# Recognition of a SET domain-containing protein by a nanobody

The target is a SET domain-containing protein, possibly a single domain of it: MSFVDCSKVDVLKTEKKGMGAFANQAIQKDTLIEKGVMRRILCEGNKNPYLFTWSENRDVWAFASGCATFYNTSIQPNCKVVRDFENDIFEIYALSDIQKGEELTHKYKSLEWRECFKELHNEIQ

The starting binder is a nanobody (VHH) of 113 residues: DVQLQASGGGSVQAGGSLRLSCVASQNLNLFDWFGWYRQVPGSQRERVALILDDFKVYAGSVEGRFTISRDNAKNSIYLQMNNLKPEDSAVYYCRAYRDRGYWGQGTQVTVSS

Predicted structure:
Amino acid sequence: MSFVDCSKVDVLKTEKKGMGAFANQAIQKDTLIEKGVMRRILCEGNKNPYLFTWSENRDVWAFASGCATFYNTSIQPNCKVVRDFENDIFEIYALSDIQKGEELTHKYKSLEWRECFKELHNEIQ
Amino acid sequence: DVQLQASGGGSVQAGGSLRLSCVASQNLNLFDWFGWYRQVPGSQRERVALILDDFKVYAGSVEGRFTISRDNAKNSIYLQMNNLKPEDSAVYYCRAYRDRGYWGQGTQVTVSS
């Protein structure tokens, strides 16, 4: 069994010139989209939009394998992230039926408090 | 310290039902997600159900038959198991996940044909 599987996800350029994650096939609600591993790093994660908070105390930062860093945030996301800090793994599930070509989004845990996301948070309402 | 007390196991005939309970020593809102796992001798524990807020996921072998739920007022997580089959026989463990995964002690489920 592979610890990393992002085979259902393409990373593509968005209309706003940033990158996004997109379904490359139809995905049923409540099924696994992607799984992967986290690599913990020492840095100022508040200023790096590609890092995830990787503890409940917001004091550990990690970089995700596969396509996970390219999922954009939404207040009405179609994906849910399940985190396993003990084993440094994550799973991403579909919250709804997702069509081929549809952008994959989740709500960032740090959206409202990280410095690098202040403008993004205001843009998505 | 986090403690989880699992209960509700027992013996039942095939087609029967059981409800497992797991009581946490802390408020459930302090946790990210909860799960129920099962283990047969000689195998690794496998996740059969997970709940994160209102989001629920099941193993394919139990989908449609098992339901995970939570009651924040009672600090409890449940697994309703319907239409039980002999292959559902295992020790069942609850798991609460916050900074790490915390395990309850197992409760034996035995389904006879």

Residues are numbered sequentially along each chain, not by an antibody scheme. All structures and outcomes here are computed predictions, and none is a measurement.

## The site

The site combines strand residues of the target (D30, K80 to D84, E91, Y93 and A94) with its loop residues T53 to E56, F85 to N87 and K109. In the starting design, CDR2 covers the strands. Binder L50 rests against target V82, L52 against target K80 and V57 against target Y93, while F55 lies among target D30, K80, Y93 and L95. Binder D53 forms a salt bridge with target K80, and framework R47 pairs with target E91 and hydrogen-bonds to Y93.

In CDR1, D32 pairs with target K109, and W33 meets target V82 and hydrogen-bonds to the R83 backbone. CDR3 presents Y97 to target D84, F85 and E86. That glutamate also forms a salt bridge with binder R95 and a hydrogen bond with the backbone of binder G101.

## Charged and aromatic positions across the CDRs

The first variant, D32R/F55V/Y97I, has lower predicted affinity than the starting design. It cannot be placed reliably on the target, so only the old contacts offer clues. Arginine reverses the charge facing target K109, valine shortens the side chain beside target Y93, and isoleucine lacks the hydrogen-bonding hydroxyl of binder Y97. Any of these could contribute.

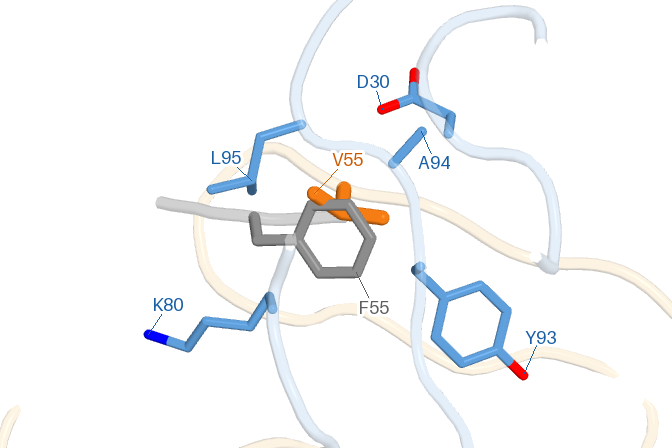
F55V near target D30, K80, Y93 and L95, with the old side chain in gray, the new one in orange and target residues in blue. Each close-up shows one of several predicted models, with close polar atoms joined by dashes; only those that persist from model to model count as bonds in the text.

D32A/R98M/R100M, also made from the starting design, is a poorer predicted binder. Its binding mode is uncertain. Alanine cannot keep the salt bridge to target K109. The two binder arginines have little direct contact, but losing their charge may weaken attraction to an acidic part of the target.

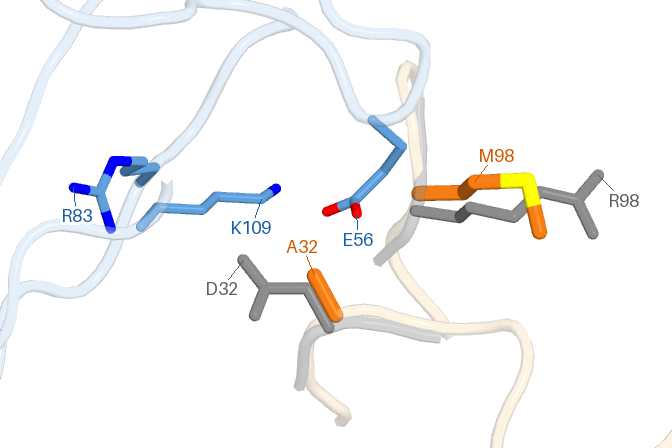
D32A and R98M with target E56, R83 and K109.

G101R alone is expected to reduce affinity, and it yields no dependable model of the complex. The glycine backbone hydrogen-bonds to target E86. Although arginine complements glutamate in charge, its bulk probably interferes with this close approach.

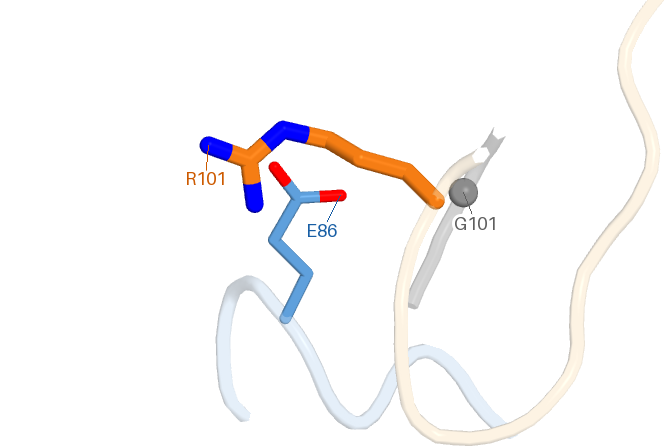
G101R beside target E86, with the variant superimposed on the earlier design's pose.

D32G/D53F/R95K brings a predicted loss, again without a well-defined complex. Each mutation alters a salt bridge. The acids facing target K109 and K80 disappear, and the partner of target E86 keeps its charge but loses the broad guanidinium group. Their separate costs are unknown.

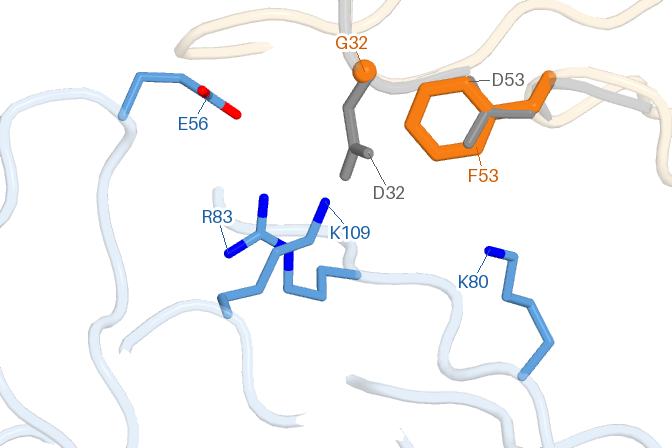
D53F and D32G near target K80, R83 and K109, with the variant superimposed on the earlier design's pose.

With K56H/R98M/D99F, predicted affinity is lower and the binder's placement is unresolved. The old contacts explain little: binder K56 only grazes target D30, binder D99 only grazes target E56 and F85, and binder R98 has no consistent partner. The starting design remains the best design so far.

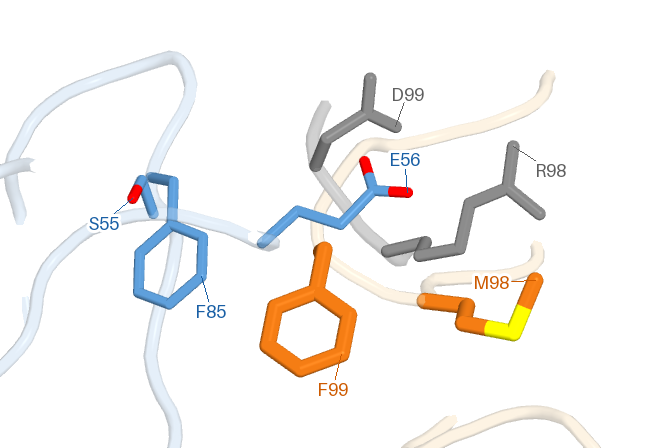
D99F and R98M with target S55, E56 and F85.

## CDR2 beside target K80 and Y93

F55L gives a large predicted gain. Leucine keeps the phenylalanine's contacts with target D30, K80 and Y93 and gives up the one with target L95. A branched aliphatic group may fit between the lysine chain and the tyrosine ring more easily than a rigid phenyl group, although the contacts alone do not explain so large an effect. This variant becomes the best design so far, and L55 is carried forward.

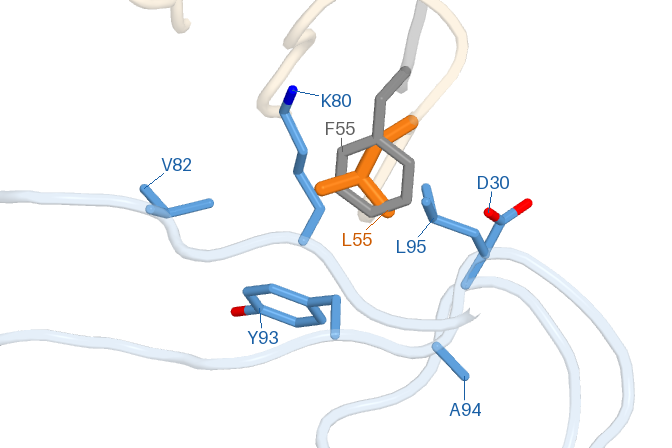
F55L among target D30, K80, Y93 and L95.

## CDR3 and the target loops

Added to the F55L design, D32E/D99Y/G101A is expected to reduce affinity. Binder D32 now pairs with target R83, and glutamate preserves that bridge. Y99 lies against target S55, E56 and F85, while A101 replaces the backbone hydrogen bond to target E86 with a packing contact. Binder R95 gains a bridge to target D84, but binder L52, L55 and R98 lose their packing with target V82, K80 and E56, respectively. These losses may outweigh the additions.

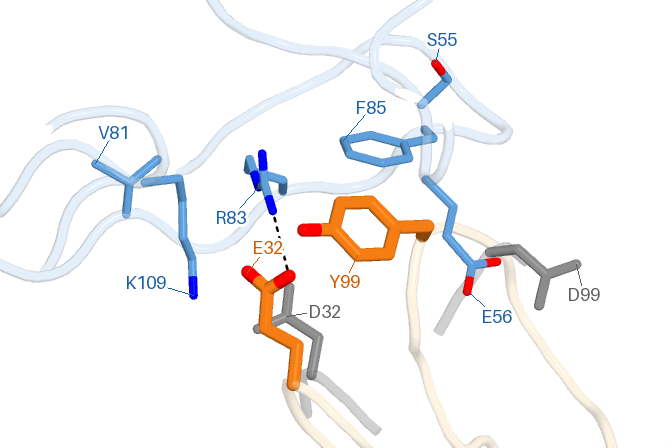
D99Y and D32E with target S55, E56, R83 and F85.

D99Y by itself also makes a poorer predicted binder than the F55L design. Where aspartate only skims target E56 and F85, the tyrosine ring covers both and reaches target S55. Binder Y97 gains contact with target E86, and binder R98 switches from packing against target E56 to a salt bridge with it. The interface looks fuller, and the contacts do not account for the loss.

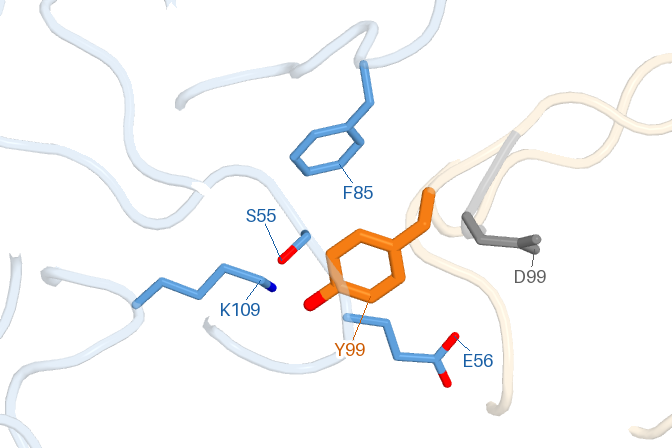
D99Y beside target S55, E56 and F85.

Y97M leaves predicted affinity about the same. Tyrosine hydrogen-bonds to target D84 and the backbone of F85 and E86, whereas methionine simply lies against D84 and F85. Binder R95 and R98 gain bridges to target D84 and E56, respectively, but binder D99 comes near the like charge of E56, and binder R100 loses contact with target E86. These changes plausibly cancel, and the mutation is not adopted here.

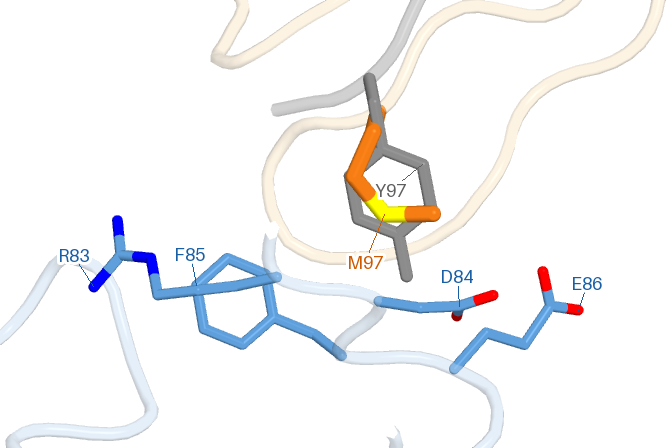
Y97M along target R83, D84, F85 and E86.

G101N causes a large predicted loss, and no reliable bound arrangement emerges. As with arginine, a side chain of this size may disrupt the backbone's approach to target E86 or change the shape of CDR3. Size cannot be the whole explanation, since the smaller asparagine brings the larger loss, albeit in a different background.

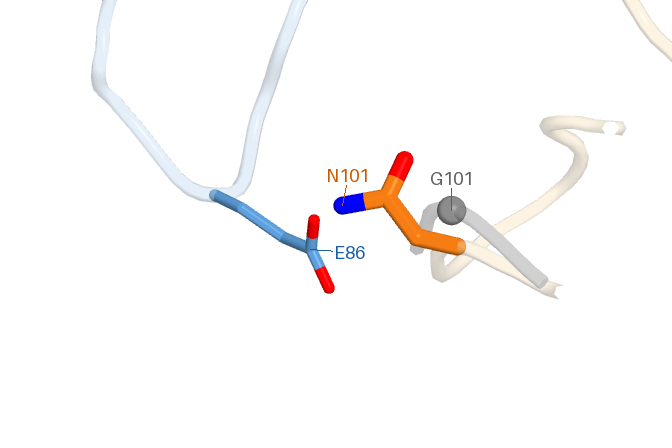
G101N beside target E86, with the variant superimposed on the earlier design's pose.

## The target strand from K80 to R83

Predicted affinity is lower with L52V than with F55L alone. Leucine spans target K80 and V82, but the shorter valine reaches only K80. Binder L50 picks up contact with target Y93, which apparently does not make up for the reduced cover over V82.

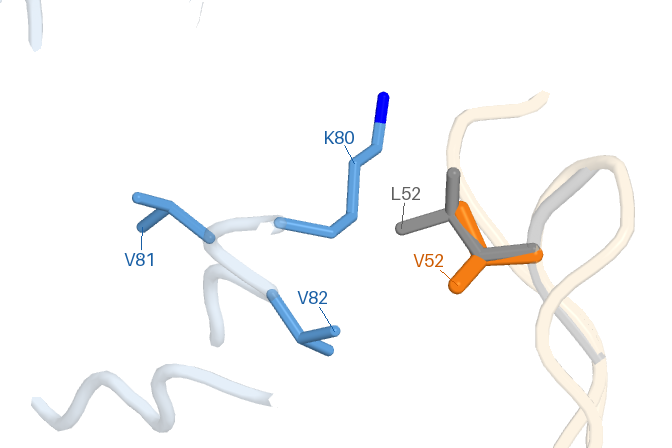
L52V opposite target K80, V81 and V82.

L50G is a far poorer predicted binder, with no clear position on the target. Glycine removes the whole side chain that rests against target V82 and makes the backbone more flexible. Together with L52V, this suggests that nonpolar cover over V82 matters, although a less stable CDR2 could also contribute.

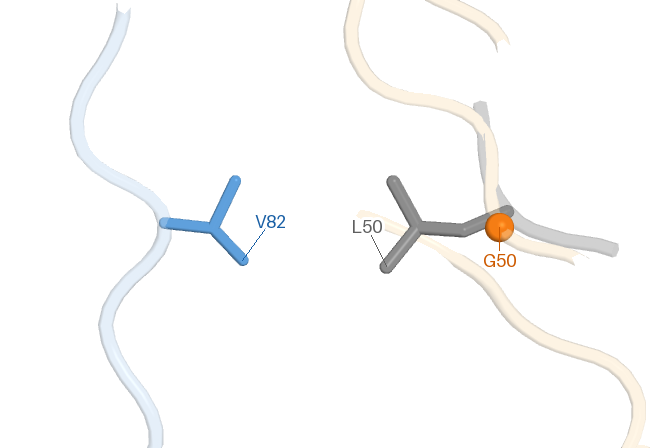
L50G opposite target V82, with the variant superimposed on the earlier design's pose.

D32E makes no appreciable difference to predicted affinity. Either acid forms the salt bridge to target R83, so the extra methylene appears to be tolerated. Elsewhere, target E56 gains both a bridge to binder R98 and an unfavorable neighbor in binder D99. The F55L design is still the best design so far.

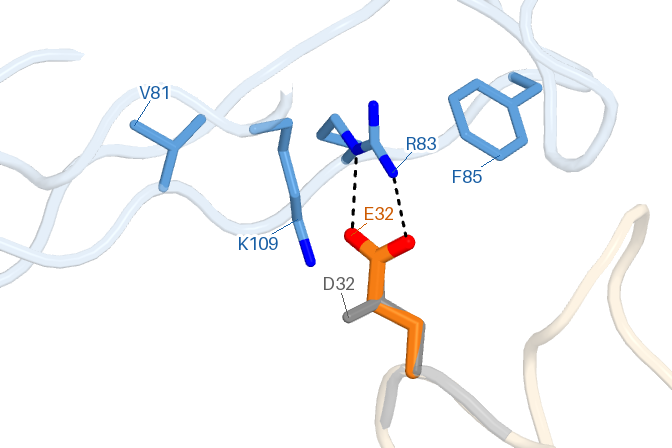
D32E near target R83, F85 and K109.

## The surface around target F85

L30E/Y97M/D99Y is expected to enhance affinity. M97 trades the tyrosine's hydrogen bonds for packing against target D84 and F85, and Y99 spreads over target W54, S55, E56 and F85. Binder R98 again exchanges packing for a bridge to target E56. Binder position 30 has no lasting target contact as either leucine or glutamate.

Alone, Y97M is neutral and D99Y is a predicted loss. The two may cooperate around target F85, since Y99 now reaches target W54, or L30E may act indirectly. No variant separates these possibilities. All three mutations join F55L in the best design so far.

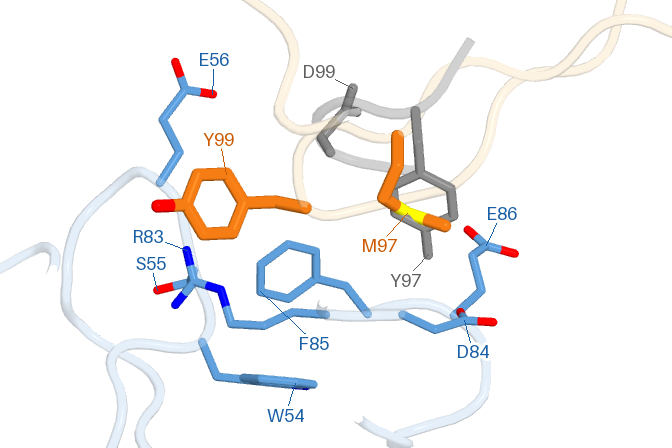
Y97M and D99Y with target W54, S55, E56, D84 and F85.

On this background, D32E/D53G/G101A produces a further predicted gain. Binder D32 here bridges target R83 and K109, whereas E32 keeps R83 and leans against target F85. G53 gives up the bridge to target K80, and A101 exchanges the backbone hydrogen bond for packing with target E86. Binder W33 gains packing against target R83, and framework W103 hydrogen-bonds to target E86.

A closer fit along the target from R83 to E86 may outweigh the lost bridges, which are often worth little when exposed to water. No single mutation can be credited, and all three are carried forward.

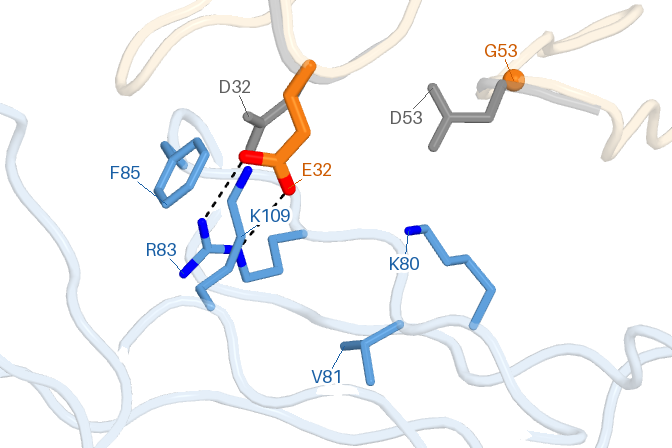
D32E and D53G with target K80, R83, F85 and K109.

## The central stretch from target V82 to E86

W33M/L50F/R98G has much lower predicted affinity than the best design so far. Tryptophan covers target V82, R83 and D84 and hydrogen-bonds to the R83 backbone, but methionine retains only V82. F50 keeps target V82 and adds Y93, while G98 loses the bridge to target E56. Binder E32 and M97 also part from target F85, and binder W103 loses its bond to target E86. Removal of the indole is a plausible cause, though it is not tested separately.

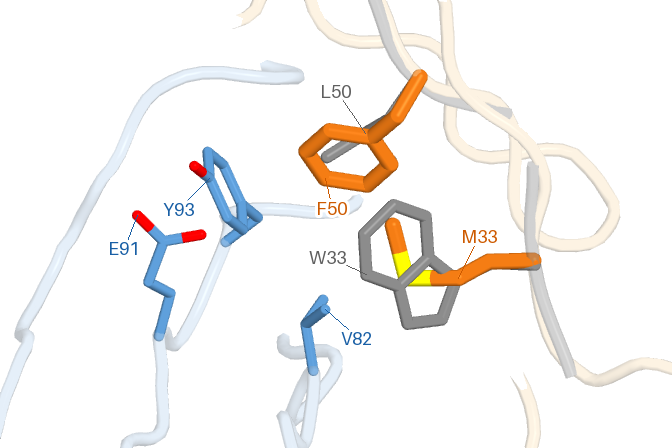
W33M and L50F near target V82, E91 and Y93, with the old binder superimposed on the new pose.

W33Y/R95K/Y99F gives a predicted loss against the same design. Y33 keeps target V82, R83 and the backbone hydrogen bond but no longer reaches D84. K95 only brushes target E86, where arginine bridges both D84 and E86. F99 retains the tyrosine's contacts, so binder positions 33 and 95 are the likelier sources of the loss.

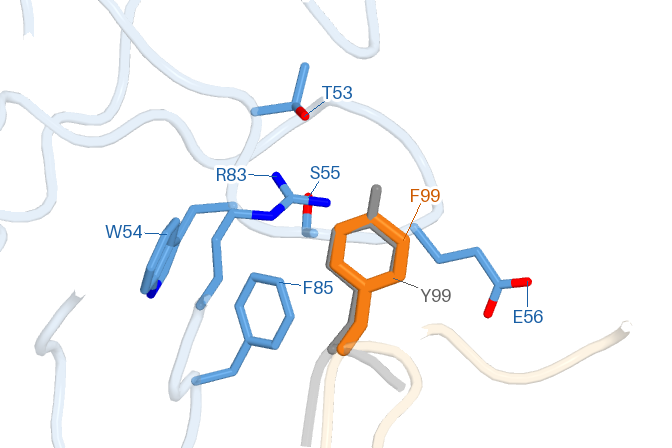
Y99F against target W54, S55, E56 and F85.

## The whole interface

The best design overall carries L30E/D32E/D53G/F55L/Y97M/D99Y/G101A. Its predicted affinity is far higher than that of the starting design, and its interface is modelled with confidence.

Its sequence is: DVQLQASGGGSVQAGGSLRLSCVASQNLNEFEWFGWYRQVPGSQRERVALILGDLKVYAGSVEGRFTISRDNAKNSIYLQMNNLKPEDSAVYYCRAMRYRAYWGQGTQVTVSS

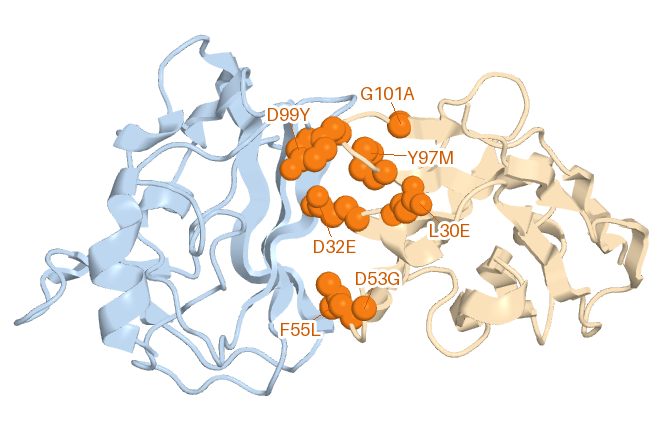
The final complex, with the target in pale blue, the binder in pale orange and side chains that differ from the start as orange spheres.

Over the target's strands, the predictions favor medium-sized aliphatic side chains: leucines at binder positions 50, 52 and 55, covering target K80, V82 and Y93. Single mutations support each of these, and F55L is the clearest predicted gain. Binder R47 and V57 complete this patch but are never varied.

Along target R83 to E86, the favored binder has an acid at 32, tryptophan at 33, arginine at 95 and glycine or alanine at 101, with W103 bonding to target E86. Binder M97 and Y99 flank target F85, and binder R98 pairs with target E56. Most of these preferences rest on combined mutations, and Y99 is favored only in designs that also carry M97 and E30. The salt bridge from binder position 53 appears dispensable in the final setting.

The predictions argue against shortening binder L50 or L52 and against placing arginine or asparagine at 101. Less directly, they disfavor removing the acid at 32 or replacing binder W33, R95 or R98. They also caution against adding an aromatic ring merely to enlarge the contact surface, since its predicted value depends on the residues that accompany it.